Student: The binder covers a helix and neighbouring loops near the C-terminus of a class II aldolase/adducin family protein from Mailhella.

The target is: MNGEGYVKYRLIHEDGPAPGHPQWQALNDLRSDLVKAGLVGALENGVGFGNVSLRAGEEGAFVISATATGHIPRLTPEHYALVSRCDIVGNTVWSCGPARASSESMTHAAVYGAAPGIGCVVHAHHRGLYEQLLAGKAPATDPGAAYGTPAMALSVAALVRAHPADGVIAMTGHQDGFLLYAPGVEHMRDLLAMLAQGYIPC

The starting minibinder is: MSEELEKILNRPFRFIKDRVFKILHERGNPVLRELFYEYFKLYRKLRYLIRQGEHDSPEFRRDLKELIKVFRELIRELRRAERERR

Here is the predicted structure of the unmutated complex.
């Protein structure tokens, strides 16, 4: 999408073994459920949407599901990358492992950098839930901040700093996209279940 | 110590969550929904305070008292709704 959500980013990637995490199985089970629910998936043209991540260590690194995997109902460790560092202003991602990180990693990095207590992030798409978030006046990114740009990531960081415990963010300018963040996978499942019941965290 | 306090906080929520969702899914119940939302809001805040090491503060004590009050009301309404299903 030219001009609306595209900025060239720099990927510095080192091939390596699949990243490990004590909660990887819980995250991957959550992702599988999100695919079944239609929150992570692929469009008819094969373009994937949505991803999930876990904080790795205290330095803001994280393990994230690779893009272009939305057509796969259940991933393997080989579909995950470790993002060791992001430079949001410089639009640069450092990753390692069998999978390559994408610029979508910037919003996850923005969350982890803004709130040290957050351990799990979900980027999802769902028209009904997105409309529910807007109707309920959930926190929303700056409409001038195009998806896939540093501006989107900076808008996310500001919203997370205002509500660092957990939350949901509507990603305006990104069709039906929203972001959830929570201390861990169990809290993320609670937040998703509450969202499905109409609860809007403010 | 903070792990124990978090477990004590989590257990009542996990115990009632599915029961509440079942009632709300089947036919709704605005009173139950609002009580559960208020409970969840307090629960999230208290868990955050525990994780920040602020569980000895006046704010924590105030919110914990409110959580207990809301929980008692929530359980009463939940039990009433469950009886009405039968």
């Amino acid at each position: 999408m030219n001009g609306e959500g595209y900025v060239k980013y720099r990927l510095i990637h080192e091939d390596g073994p699949a990243p490990g995490h004590p909660q990887w199985q819980a995250l991957n089970d959550l992702r599988s459920d999100l695919v079944k629910a239609g929150l992570v998936g692929a469009l008819e043209n094969g373009v994937g949407f949505g991803n999930v991540s876990l904080r790795a260590g205290e330095e803001g690194a994280f393990v994230i599901s690779a893009t272009a995997t939305g057509h796969i109902p259940r991933l393997t460790p080989e579909h995950y990358a470790l993002v060791s560092r992001c430079d949001i202003v410089g639009n640069t991602v450092w990753s390692c492992g069998p999978a390559r990180a994408s610029s979508e990693s910037m919003t996850h990095a923005a969350v982890y950098g803004a709130a040290p207590g957050i351990g799990c992030v979900v980027h999802a798409h769902h028209r009904g839930l997105y409309e529910q978030l807007l109707a309920g006046k959930a926190p929303a990114t700056d409409p001038g901040a195009a998806y896939g740009t540093p501006a989107m990531a900076l808008s996310v960081a500001a919203l997370v700093r205002a509500h660092p415990a957990d939350g949901v963010i509507a990603m305006t300018g990104h069709q039906d996209g929203f972001l959830l963040y929570a201390p861990g996978v169990e809290h993320m499942r609670d937040l998703l279940a509450m969202l499905a019941q109409g609860y809007i965290p403010c | 110590m903070s792990e124990e306090l978090e477990k004590i906080l989590n257990r009542p929520f996990r115990f009632i969550k599915d029961r509440v969702f079942k009632i709300l899914h089947e036919r709704g119940n605005p009173v139950l929904r609002e009580l559960f939302y208020e409970y969840f809001k307090l629960y999230r805040k208290l868990r955050y305070l525990i994780r920040q090491g602020e569980h000895d503060s006046p704010e924590f004590r105030r919110d914990l008292k409110e959580l207990i009050k809301v929980f008692r009301e929530l359980i009463r309404e939940l039990r009433r709704a469950e009886r009405e299903r039968r």

Tutor: Its first two helices face that surface. All structures and outcomes here come from computation, not experiment. Each variant is compared with its parent, the best design so far.

Student: In binder helix 1, Phe13 rests against target Asp190. Does Phe13Arg make a weaker binder?

Tutor: Yes, a far weaker one is predicted, with no reliable pose. Arginine might seem suited to aspartate, but the position probably needs the ring's nonpolar bulk.

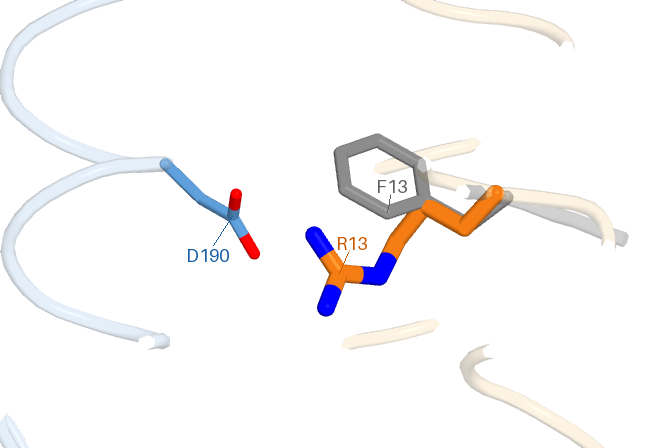
Phe13Arg is overlaid on the parent's pose near Asp190, with the old side chain gray, the new one orange and target residues blue. Here and below, any dashes link polar atoms that lie close in one sampled model; some don't hold up in repeat predictions, and the text doesn't count them.

Student: In helix 2, Phe40 touches target Met194 and Tyr199. Would Phe40Lys bind more weakly or more strongly?

Tutor: Far more weakly, the model suggests, and it finds no convincing placement. A charge is probably costly against these hydrophobic residues.

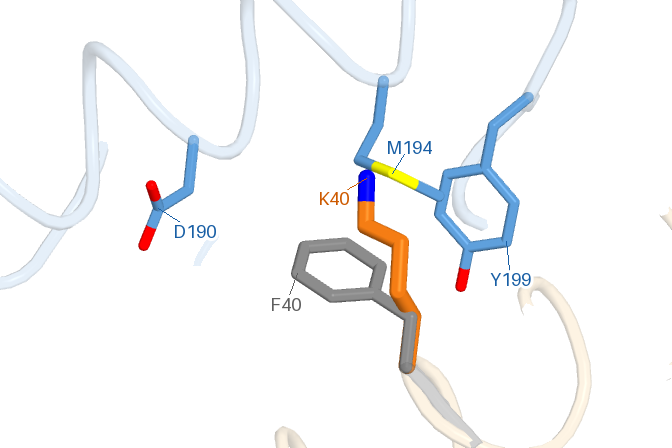
Phe40Lys is overlaid on the parent's pose beside Asp190, Met194 and Tyr199.

Student: Binder Arg14 forms salt bridges with target Glu186 and Asp190. Does Arg14Tyr give a stronger partner?

Tutor: No, a weaker one is predicted. Tyrosine touches and hydrogen-bonds to both acids, but that apparently cannot replace a positive charge.

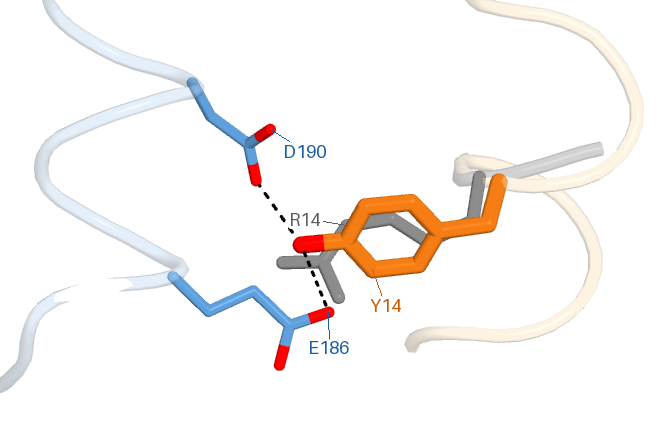
Arg14Tyr is shown with Glu186 and Asp190.

Student: Binder Phe36 leans on target Met194. Is Phe36Ala expected to enhance or reduce affinity?

Tutor: It is expected to reduce it greatly, leaving the pose uncertain. A methyl group presumably leaves a gap where the ring covered methionine.

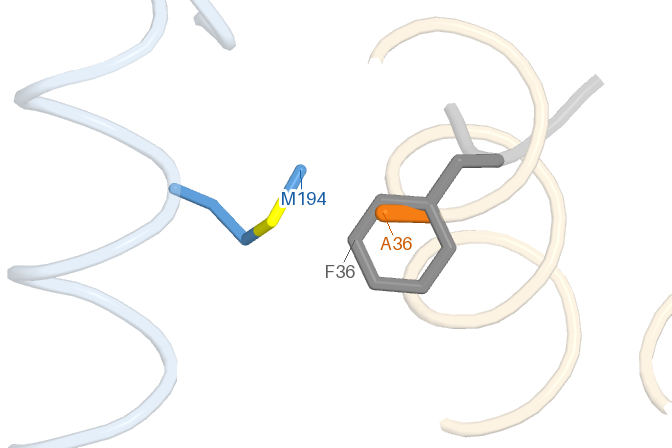
Phe36Ala is shown with Met194.

Student: Lys41, in helix 2, only grazes target Tyr199. Does Lys41Gln weaken binding?

Tutor: It is predicted to bind far more strongly, in fact, and becomes the parent. Gln41 merely brushes target Pro201 and Cys202, but the pose shifts. Binder Glu6 gains a hydrogen bond to His187, and Arg33 gains bonds to Tyr199 and the Gln197 backbone. Binder Lys17 loses its Asp190 salt bridge, and Tyr37 lets go of Met194 and Gln197. Removing the charge may permit a better seating.

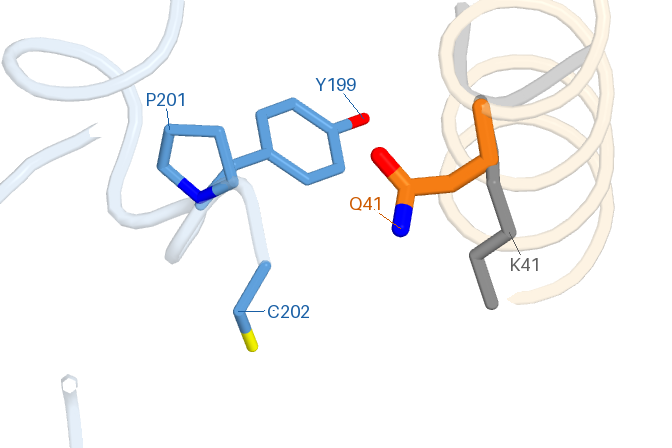
Lys41Gln is shown with Tyr199, Pro201 and Cys202.

Student: Binder Phe21 lies against target Ala193, Met194 and Gln197. Would Phe21Leu bind more weakly or more strongly?

Tutor: Probably neither; the predictions are roughly equal, so the parent stays. Leucine keeps only Gln197, and the contacts just traded at Glu6, Lys17, Arg33 and Tyr37 revert, perhaps compensating.

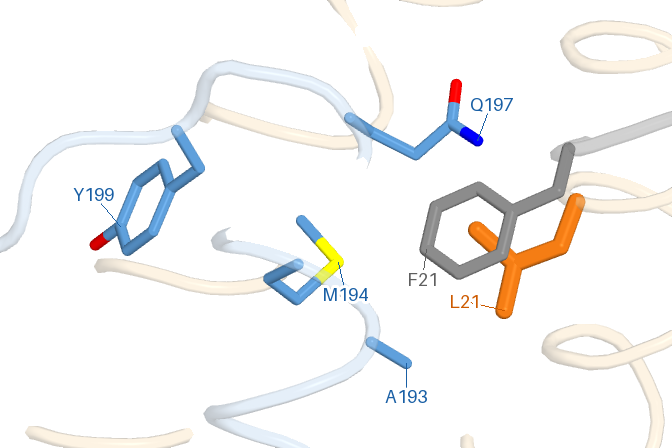
Phe21Leu is shown with Ala193, Met194, Gln197 and Tyr199.

Student: Arg14 still pairs with the two target acids, and Phe21 covers the same three residues. Do Arg14Leu and Phe21Met together give a stronger partner?

Tutor: No, a far weaker one in the model, without a dependable pose. Losing the charge at 14 is a plausible cause, given the tyrosine variant, but neither mutation is isolated.

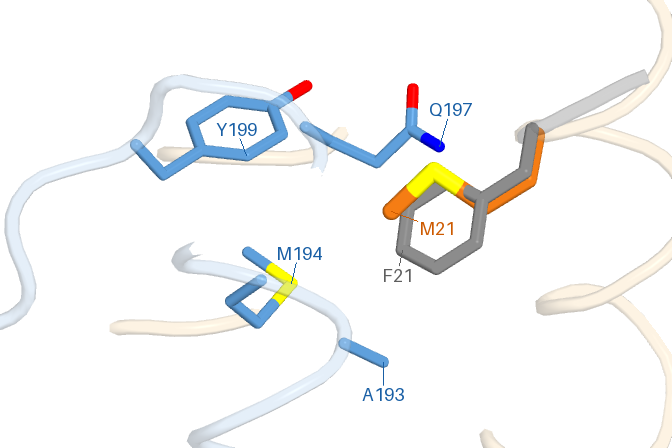
Phe21Met is overlaid on the parent's pose beside Ala193, Met194, Gln197 and Tyr199.

Student: Tyr43, in helix 2, makes only glancing contact with target His187 and Asp190. Should Tyr43Gln enhance or reduce affinity?

Tutor: A large reduction is expected, and no clear binding arrangement emerges. Such faint contacts don't explain that; the ring may support the binder's own packing.

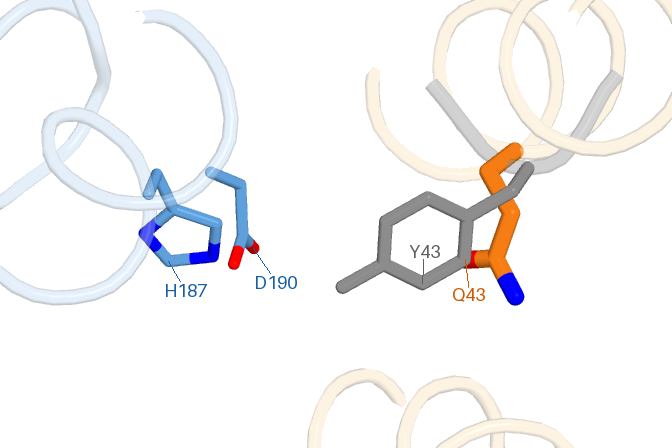
Tyr43Gln is overlaid on the parent's pose near His187 and Asp190.

Student: Asn10, in helix 1, has no lasting contact with the target. Does Asn10Asp make a weaker binder?

Tutor: No, a stronger one is predicted, and it becomes the parent. Asp10 hydrogen-bonds to target His187 in place of Glu6, while binder Arg14 settles against Asp190. The carboxylate is probably a better acceptor for histidine than the amide.

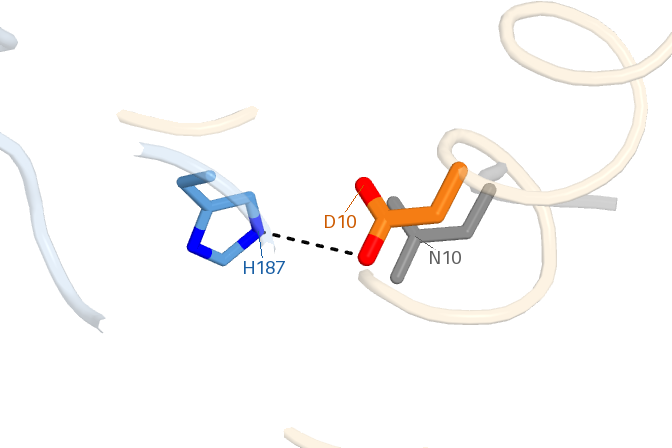
Asn10Asp is shown with His187.

Student: Binder Arg47 forms a salt bridge with target Asp166 and touches Pro183 and His187, while Tyr48 covers Pro164 and Ala165. Would Arg47Tyr with Tyr48Arg bind more weakly or more strongly?

Tutor: Far more weakly, by prediction, with no trustworthy pose. The swap removes Asp166's partner at 47 and puts a charge against nonpolar residues; either could be responsible.

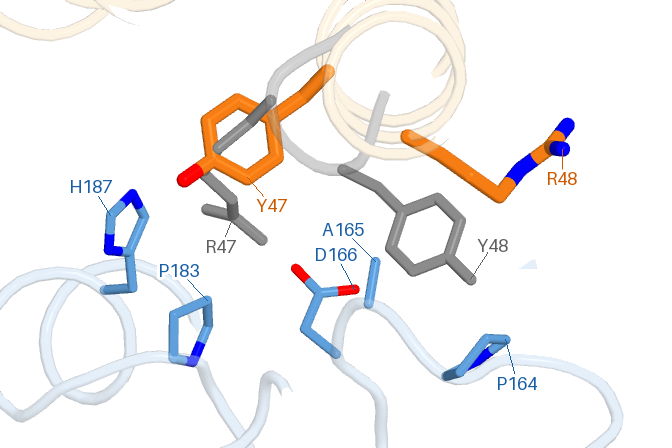
Arg47Tyr and Tyr48Arg are shown with Pro164, Ala165, Asp166, Pro183 and His187.

Student: Binder Gln41 skims target Pro201 and Cys202, and Arg51 rests on Pro183. Does Gln41Arg with Arg51Lys give a stronger partner?

Tutor: No, the computed binding is far weaker. In a different pose, Arg41 forms salt bridges with target Glu186 and Asp190, and Lys51 holds no steady contact. The acids may draw the new arginine into a poorer arrangement, though the two mutations are not separated here.

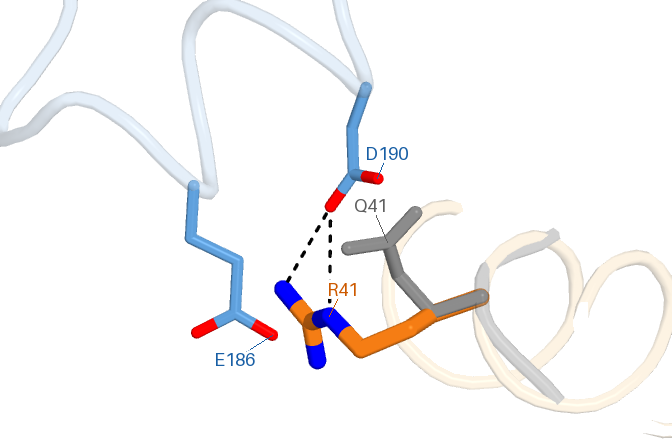
Gln41Arg is shown with Glu186 and Asp190, the old binder overlaid on the new pose.

Student: Is Gln41Asp, replacing the same lightly touching glutamine, expected to enhance or reduce affinity?

Tutor: It is expected to reduce it. The binder sits differently, and Asp41 finds no stable partner on the target. Negative charge seems unwelcome here too.

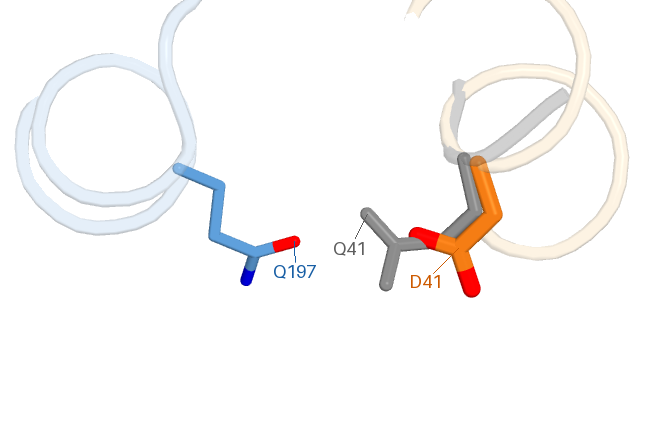
Gln41Asp is shown with Gln197, the old binder overlaid on the new pose.

Student: Does Gln41Arg alone, at that spot beside Pro201 and Cys202, weaken binding?

Tutor: Yes, it is predicted to be far weaker even with Arg51 intact. The pose changes again, with Arg41 pairing with target Asp190. Lysine, aspartate and arginine all trail glutamine, suggesting that this position prefers a neutral side chain.

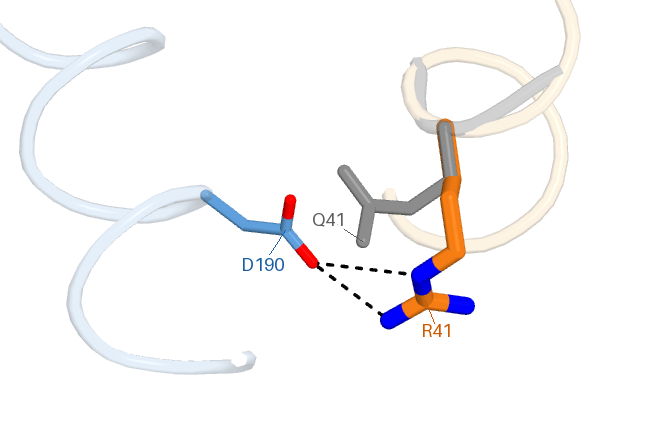
Gln41Arg is shown with Asp190, the old binder overlaid on the new pose.

Student: Binder Phe40 now touches target Met194 and Pro201, and Tyr48 covers Pro164 and Ala165. Would Phe40Trp with Tyr48His bind more weakly or more strongly?

Tutor: More strongly, the model indicates, so both mutations enter the parent. Trp40 spans target Leu191, Met194, Tyr199, Ile200 and Pro201, His48 keeps tyrosine's contacts, and binder Phe13 reaches Met194. The larger ring plausibly fills the hydrophobic patch better, although neither mutation can take sole credit.

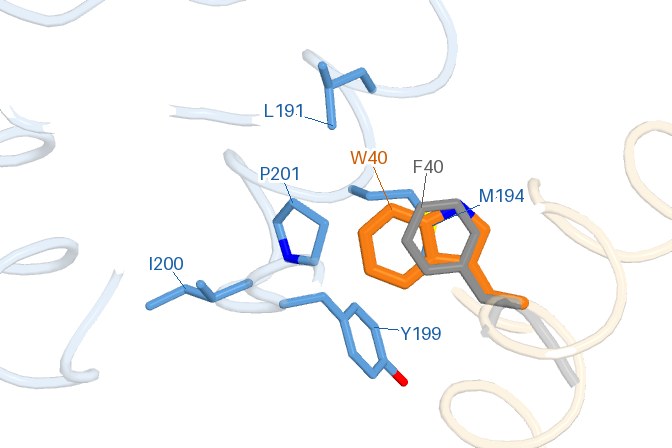
Phe40Trp is shown with Leu191, Met194, Tyr199, Ile200 and Pro201.

Student: Binder Lys17 is again paired with target Asp190. Arg33 hydrogen-bonds to the backbone of Gln197 and Gly198, lies against Tyr199 and bonds to it through its own backbone. Does Lys17Arg with Arg33Lys give a stronger partner?

Tutor: No, an equivalent one is predicted, so the parent stays. Arg17 keeps the salt bridge and adds contact with Met194, while Lys33 retains only the Tyr199 interactions. Gain and loss may cancel.

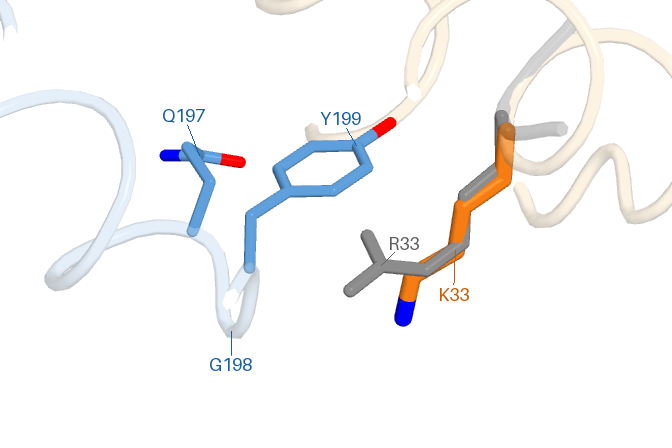
Arg33Lys is shown with Gln197, Gly198 and Tyr199.

Student: Binder Arg51 still rests on target Pro183. Is Arg51Asn expected to enhance or reduce affinity?

Tutor: Neither is expected, and the parent is kept. Asn51 just brushes Gly117 and Pro183, while binder Arg47 gains a hydrogen bond to the Ala165 backbone. This edge position appears tolerant.

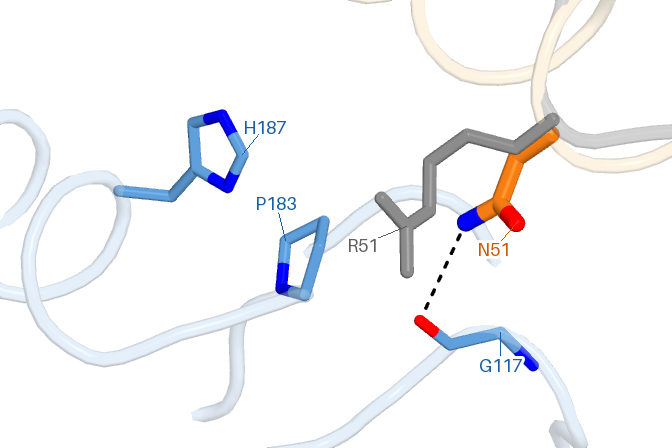
Arg51Asn is shown with Gly117, Pro183 and His187.

Student: Which design is best overall?

Tutor: The one carrying Asn10Asp, Phe40Trp, Lys41Gln and Tyr48His, predicted to bind far better than the start, with a confidently modelled interface.

Its sequence is: MSEELEKILDRPFRFIKDRVFKILHERGNPVLRELFYEYWQLYRKLRHLIRQGEHDSPEFRRDLKELIKVFRELIRELRRAERERR

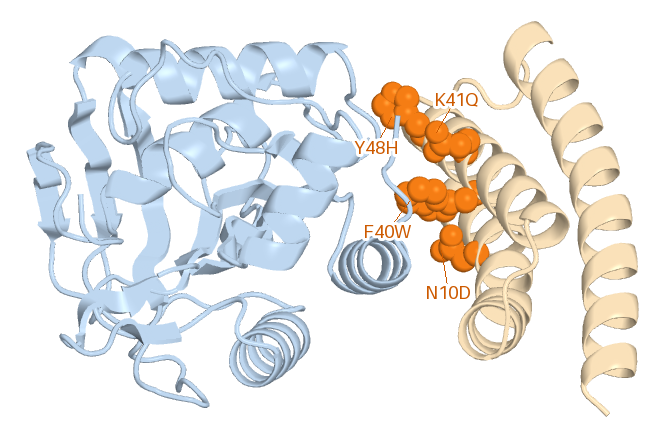
The final complex has the target pale blue, the binder pale orange and the side chains that differ from the start as orange spheres.

Student: What does this target want from a binder?

Tutor: The predictions favor large hydrophobic rings at binder positions 13, 36 and 40, around target Met194 and the Tyr199 loop. They favor positive charges at 14 and 17 facing Asp190, and aspartate at 10 for His187. The best design also keeps arginines at 44 and 47 by Asp166, and a ring at 48 over Pro164 and Ala165. Position 21 accepts leucine, and 51 accepts asparagine.

The predictions argue against charge at 13, 40 or 41, shrinking Phe36, and removing the charge at 14. They also favor keeping Gln41 and Tyr43, which matter despite hardly touching the target.